Q: A tryptophan sits in a loop of the target, a glyoxalase from Alphaproteobacteria, at the site facing a 64-residue helical minibinder.

The target sequence is: MTQNFKPQNMPTLIPYLTVSQAEESIRFYEKAFGFKLTNPPAKNDKGQISHVEMSYLDIQIMFTPEGVWDSIHKTPNNLGIIMPISLYLYTLDVDKLYEQALAHGAISIREPADEFWGDRFCQLKDIDGYLWSFATHVNKA

The starting binder is: VEEFLPLVEGFDPEARRWFERNLHWVKVHYRQNGGTEKSQRQMEADARALLRQAAELDAEARAR

Computed backbone of the complex, before any changes:
Amino acid sequence: MTQNFKPQNMPTLIPYLTVSQAEESIRFYEKAFGFKLTNPPAKNDKGQISHVEMSYLDIQIMFTPEGVWDSIHKTPNNLGIIMPISLYLYTLDVDKLYEQALAHGAISIREPADEFWGDRFCQLKDIDGYLWSFATHVNKA
Amino acid sequence: VEEFLPLVEGFDPEARRWFERNLHWVKVHYRQNGGTEKSQRQMEADARALLRQAAELDAEARAR
């Protein structure tokens, strides 16, 4: 067992994002993408949420809001950039997720379609400008 | 801020783990922001806020 090098039940890779408003991001990732909190968010001495952990299936994300840590990190939207990383996730029903995400504030980049590499695939931009690719593997010849 | 770790030893296991995990991230952020005297005071203030939150989680667990 290899838990000595990392905490138990933590994925080996965890995206750690900067968001604009932590409470809004918690609602968005829950309602739009189906993530759930893994524990209560931490708050700093000013009562601001400072660290959030959420999970989806076997993966987790973490995030912190802009301005909480004297950090220079900003969201893709506030930097005015197209995010050069896309987070590629497999989900049971990409069509259902896509419609749910649009209903809760995601922006469509690509509608779900069967692609030549065997995935039914869509792309969405979240409320802070991060790019997400969701797919359901369909394994068609 | 290691001096706070003995203060949660008797807490509900989930509240203690929550505290330890979040203290870790407070330290990570402090390091990334340069480790100044101002940042050290802020890290300590945030650690005390985490201790209060962990105490609330501990109390909730004990009330079950």

How do the two meet?

A: The binder's second helix lies against that tryptophan, W69, and reaches the target's strand residues Y16, H51, E53 and M62. Its third helix follows the target loop containing P40, K43, N44 and D45. Every structure and verdict here comes from a computer model, and none is a laboratory measurement. Each round is compared with the reference, the best design up to that point.

Q: The first change is V26T, in the second helix, where the valine rests against the target's W69. What happens?

A: The two designs are level by the score, so the starting design remains the reference. Threonine still meets W69, and the binder's R21 picks up the target's M10. Having nearly valine's shape, threonine probably fills the same space.

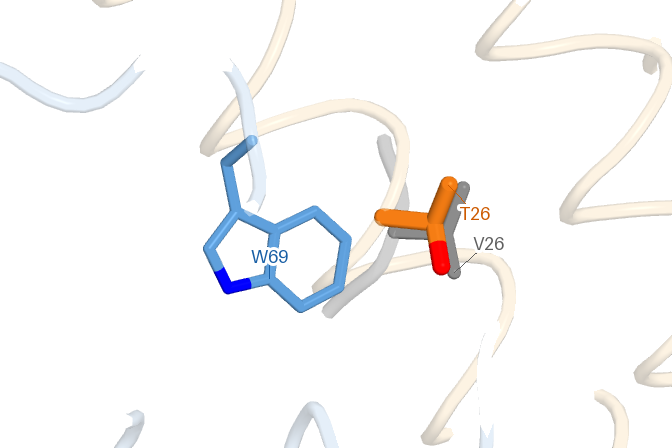
V26T beside the target's W69, with the old side chain gray, the new one orange and target residues blue. These views use one predicted model apiece and draw its polar contacts as dashes; a bond that most other predictions lack is treated as absent in the text.

Q: Next is N22Y+N33V, both in the second helix. N22 touches the target's A42, while N33 hydrogen-bonds to the backbone of W69 and touches D70. How does the pair fare?

A: It is far inferior by the score and is dropped. The tyrosine hydrogen-bonds to the target's N39 and reaches A42, H51 and E53, while the valine only grazes W69 and D70. Binder R21 again meets target M10. Crowding by the ring or the lost backbone bond could be responsible, but the two cannot be separated.

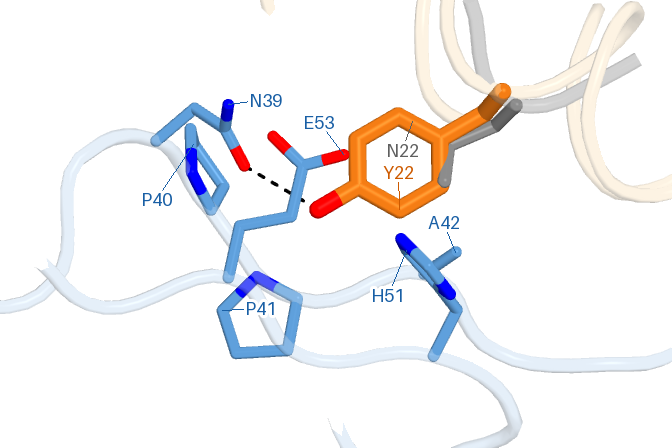
N22Y with target residues including N39, A42, H51 and E53.

Q: In the third helix, the binder's Q53 lies against the target's K43 and hydrogen-bonds to its backbone. What does Q53R do?

A: By the score it is inferior, and glutamine stays. Arginine loses K43 and just brushes the target's P40. The missing backbone bond is a likely cause, and a positive charge near a lysine may add to it.

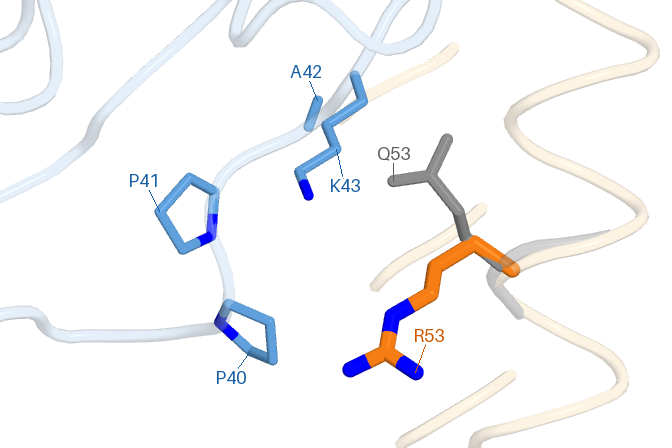
Q53R by the target's P40, P41, A42 and K43.

Q: And Q53W, replacing that same link to K43?

A: This one is far inferior by the score and is discarded. The tryptophan cannot be placed with confidence, so there are no dependable contacts to explain the result.

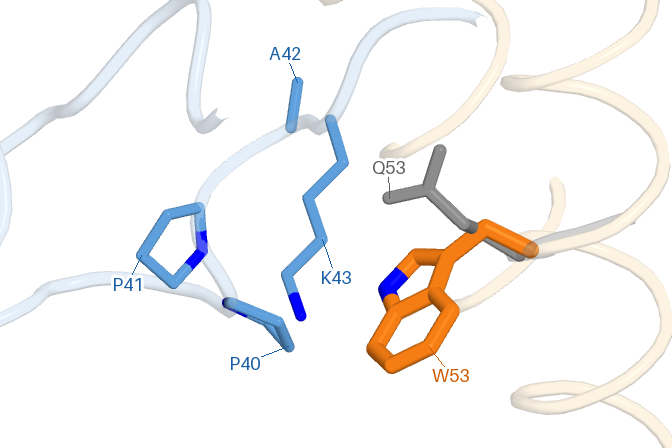
Q53W with the target loop from P40 to K43.

Q: Farther along the third helix, L57 leans on the target's P40. How about L57K?

A: The lysine version is inferior by the score, so leucine is kept. Lysine still reaches P40, and the binder's H29 adds the target's T64, so no lost contact accounts for it. Leucine may simply be a better partner for proline's nonpolar ring.

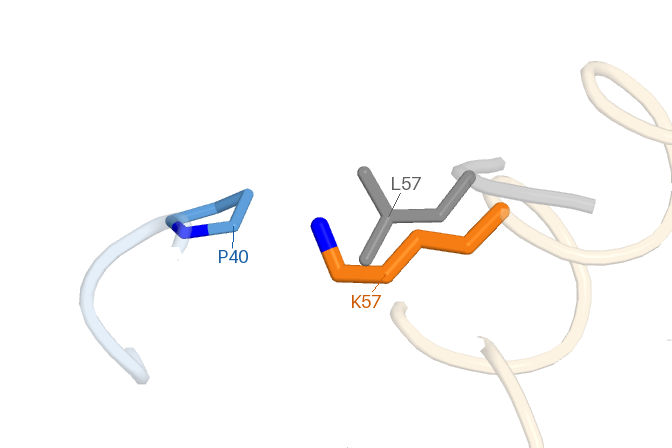
L57K next to the target's P40.

Q: N33V+Q53D alters the binder residues that bond to the backbones of the target's W69 and K43. What is the result?

A: Inferior by the score, and neither change is kept. Valine hardly reaches W69, and aspartate hardly reaches K43. An acid might seem a natural match for lysine, but no salt bridge appears, perhaps because aspartate is short. With both backbone bonds gone, neither change can be singled out.

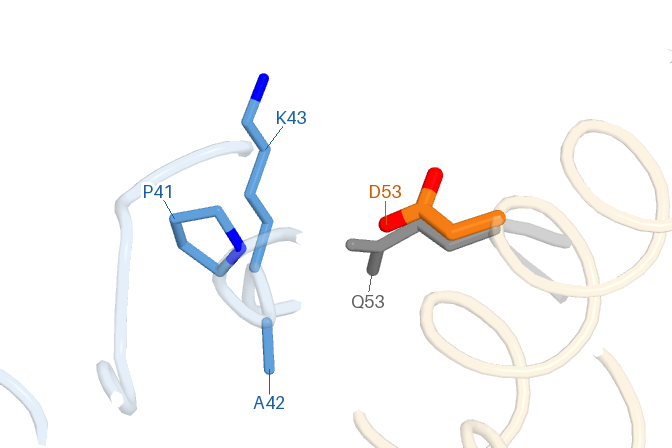
Q53D near the target's P41, A42 and K43.

Q: K38Q+D46E is in the third helix. K38 has no lasting hold on the target. D46 touches the target's N44 and bonds to the backbone of D45, close to that residue's own negative charge. How does it compare?

A: The pair proves inferior by the score and is set aside. Q38 also stays clear of the target. E46 keeps N44, but trades D45 for contact and a hydrogen bond with W69. The binder's R21, W25 and H29 gain links to the target's M10, E53 and T64 respectively, while L57 loses P40. The binder may be shifting in the site, and the added contacts bring no net benefit.

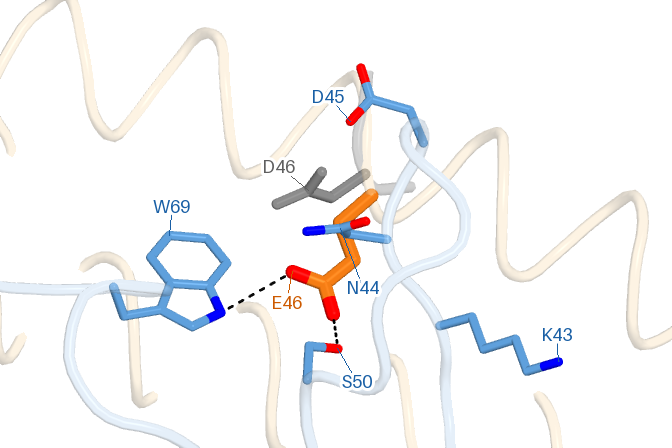
D46E among the target's K43, N44, D45, S50 and W69.

Q: The binder's S39, also in the third helix, makes no consistent contact with the target. What comes of S39H?

A: It is superior by the score and becomes the reference. Histidine lies against the target's D70 and hydrogen-bonds to it, and the binder's N33 now touches the target's S71. The ring probably spans a gap that serine cannot, offering a donor to the carboxylate.

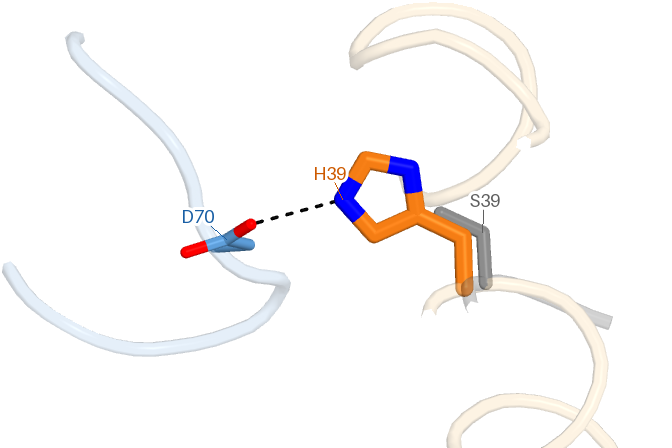
S39H with the target's D70.

Q: W25, in the second helix, sits against the target's Y16, H51 and M62. What about W25Y?

A: Tyrosine is inferior by the score, so tryptophan remains. All three partners are still touched, which leaves the contacts short of an explanation. Plausibly the larger double ring covers this patch more fully.

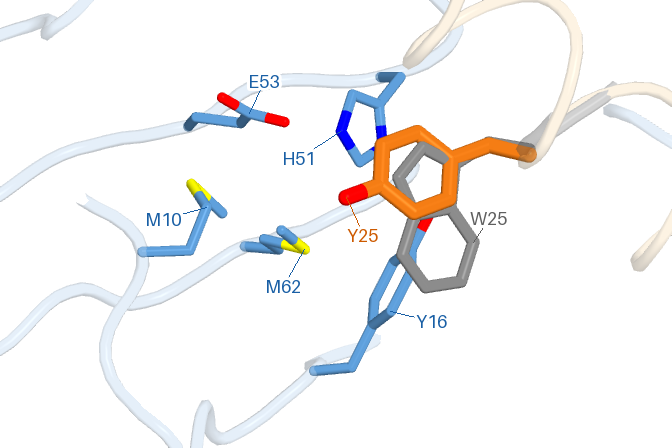
W25Y facing target residues including Y16, H51 and M62.

Q: The binder's A45, in the third helix, touches the target's D45. Does A45Y change anything?

A: The score shows a tie, and the reference keeps its alanine. Tyrosine meets D45 and nothing more. There seems to be room here for a large side chain, but little for a ring to gain.

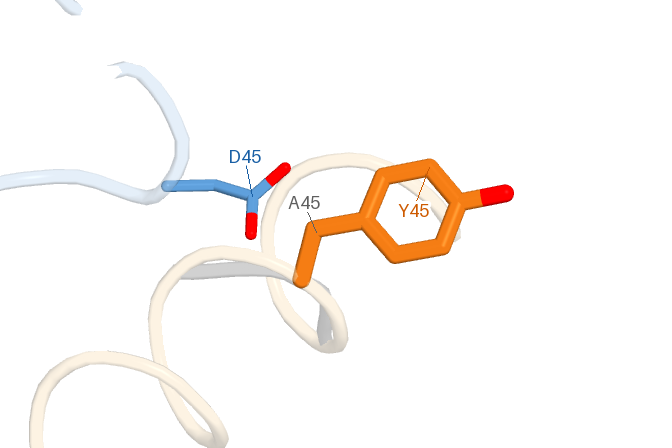
A45Y alongside the target's D45.

Q: In the current reference, N33 bonds to the backbone of the target's W69 and touches S71. How does N33Q do?

A: It comes out about even by the score and is not adopted. Glutamine gives up both links and rests on the target's D70. That suggests the bond to W69 is dispensable, at least with H39 in the binder.

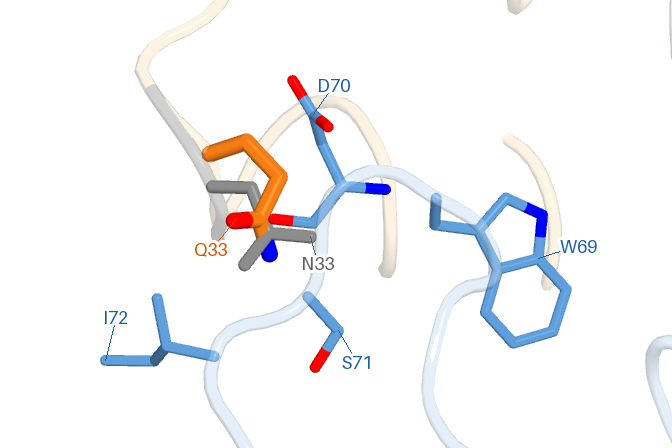
N33Q near the target's W69, D70, S71 and I72.

Q: W25Q returns to the binder tryptophan that covers the target's Y16, H51 and M62. Where does it land?

A: It is inferior by the score, and W25 stays. Glutamine retains only H51. Elsewhere, binder N33 loses target S71, and binder H39 no longer nestles against D70. As with tyrosine, a smaller side chain probably covers the strands less well.

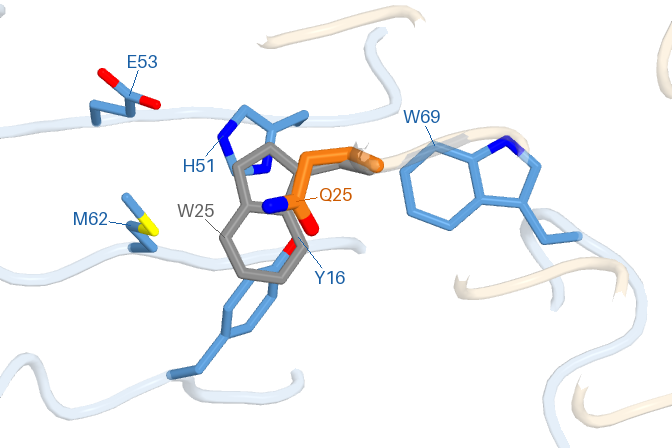
W25Q with target residues including Y16, H51 and M62.

Q: N33A+A45K replaces the asparagine that meets the target's W69 backbone and S71, and the alanine that touches its D45. What is the verdict?

A: By the score the pair is superior, and it joins S39H in the new reference. A33 fits against the target's D70, and K45 lies against D45. Alanine favors a helix, and lysine could complement the acidic D45, although no salt bridge is predicted. Neither change is tested alone, so the credit belongs to the pair.

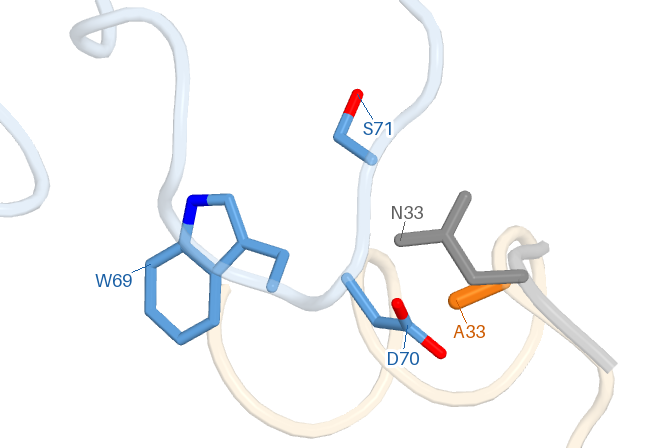
N33A beside the target's W69, D70 and S71.

Q: H39S restores the original serine where the binder's histidine touches and hydrogen-bonds to the target's D70. What follows?

A: The reversal is far inferior by the score, so histidine is retained. Serine holds on to nothing in the target, and the binder's A33 loses D70 too. This isolates the histidine's contribution and suggests it helps seat the neighboring helix as well.

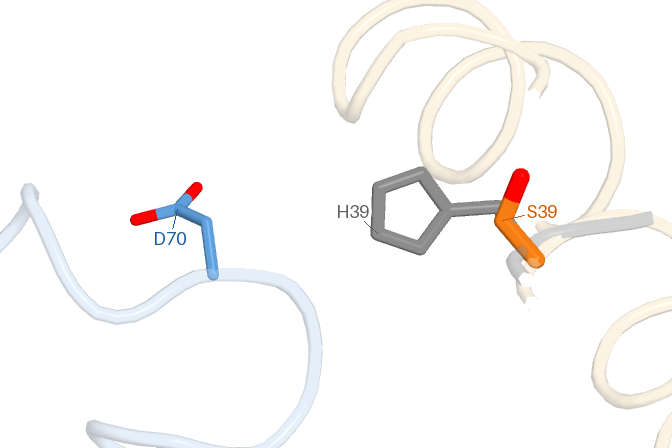
H39S with the target's D70.

Q: R21Q+H29M is in the second helix. R21 forms a salt bridge with the target's E53, and H29 hydrogen-bonds to Y16 while touching Y16, T64 and W69. How does that go?

A: The design is inferior by the score and is not carried forward. Glutamine only skims the target's M10 and N39. Methionine keeps Y16 and W69, but loses T64 and the hydrogen bond. Either missing polar link could matter, and this round cannot tell them apart.

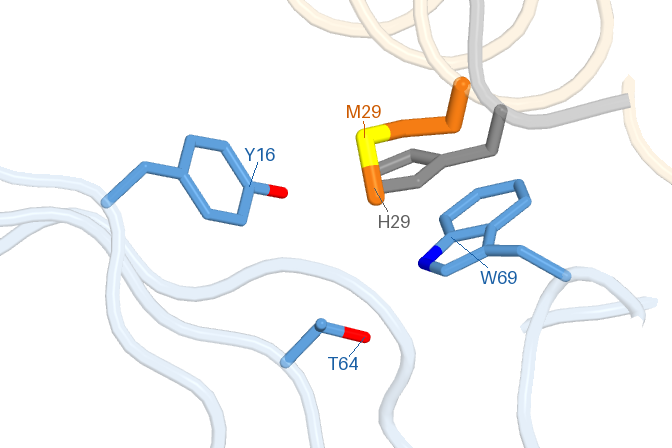
H29M among the target's Y16, T64 and W69.

Q: What about Q53L, at the binder glutamine that touches the target's K43 and bonds to its backbone?

A: Leucine is inferior by the score, and the reference stands. It still lies against K43, and the binder's L50 gains the target's A42, but a hydrocarbon side chain cannot hydrogen-bond. No replacement tried here shows that backbone bond, which points to it as the reason glutamine suits the position.

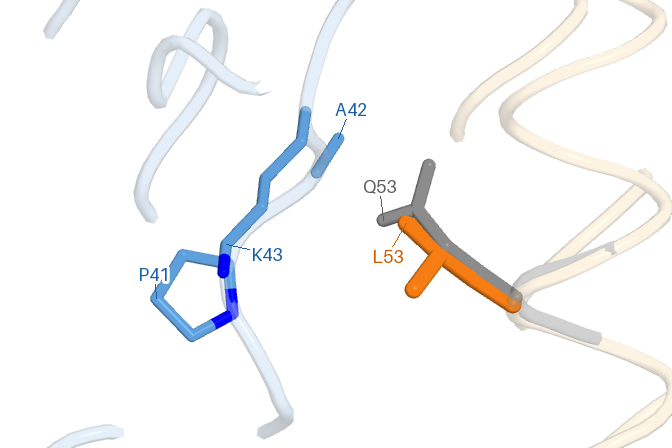
Q53L by the target's P41, A42 and K43.

Q: E2 is in the binder's first helix, with no regular target contact. What does E2D do?

A: The score is essentially unchanged, and E2 is left in place. Aspartate also stays away from the target, so swapping one acid for another presumably has little effect on the interface.

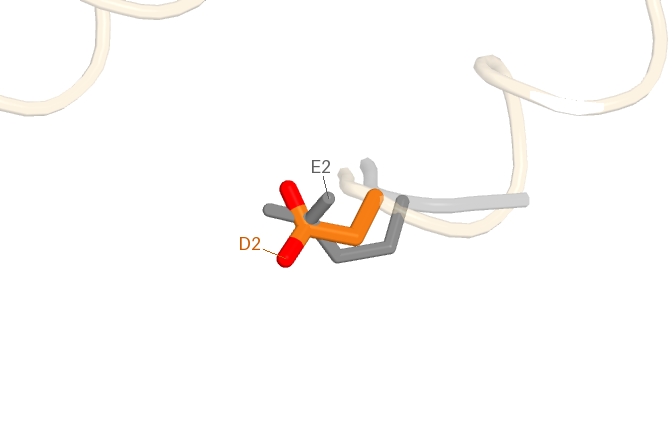
E2D, with no target residue near enough to be drawn.

Q: The binder's L50, in the third helix, lightly brushes the target's A42 and K43. How does L50R fare?

A: It is far inferior by the score and is rejected. Arginine presses against A42 and hydrogen-bonds to the target's S50, but binder V26 loses W69, and binder H29 no longer rests on Y16. The long side chain may make its new bond at the cost of displacing the second helix.

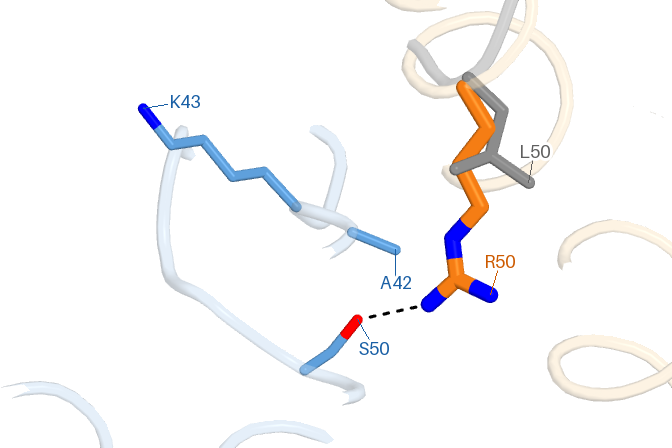
L50R near the target's A42, K43 and S50.

Q: A33G+L57F changes the binder's alanine against the target's D70 and its leucine against P40. What happens?

A: Together they are far inferior by the score, and neither is kept. Glycine makes no stable contact, phenylalanine still meets P40, and binder V26 loses W69. Glycine may loosen the helix, or the ring may fit poorly, but the pairing leaves that open.

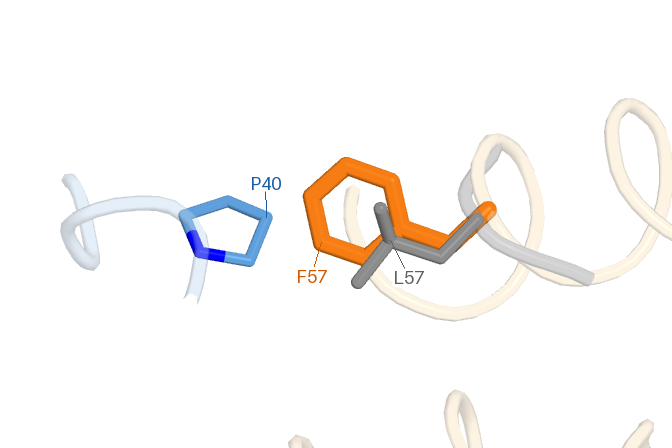
L57F against the target's P40.

Q: Which design is the best overall?

A: The one carrying N33A+S39H+A45K. It is far superior to the start by the score, and its interface is predicted with confidence, though whether it really binds is unknown.

Its sequence is: VEEFLPLVEGFDPEARRWFERNLHWVKVHYRQAGGTEKHQRQMEKDARALLRQAAELDAEARAR

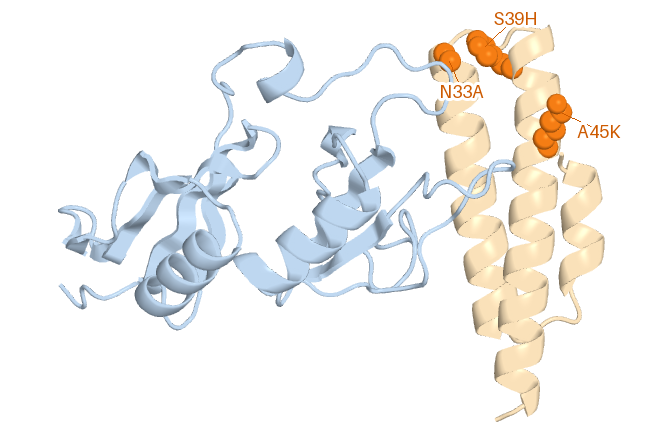
The whole final complex, with the target pale blue, the binder pale orange and the side chains that differ from the start as orange spheres.

Q: What does this target want from a binder?

A: The predictions most clearly favor a large aromatic, W25, over the target's Y16, H51 and M62, a histidine at position 39 bonding to D70, and a glutamine at 53 bonding to the backbone of K43. They also favor leucine at 57 against the target's P40, and the pairing of a small A33 by D70 with a positive K45 by D45. Valine or threonine serves at 26, against W69.

The best design also keeps R21 bridging to the target's E53, H29 bonding to Y16, and D46 bonding to the backbone of D45, though these are only changed in pairs. The binder's W18, Y30 and Q42 meet the target too, but are never varied.

The predictions weigh against shrinking W25, removing H39, replacing Q53, or putting arginine at 50 or lysine at 57. Tyrosine at 22, valine or glycine at 33, and phenylalanine at 57 appear only in inferior pairs, so they call for caution. A new contact is not enough by itself, since the predictions tend to favor additions that leave the rest of the interface seated.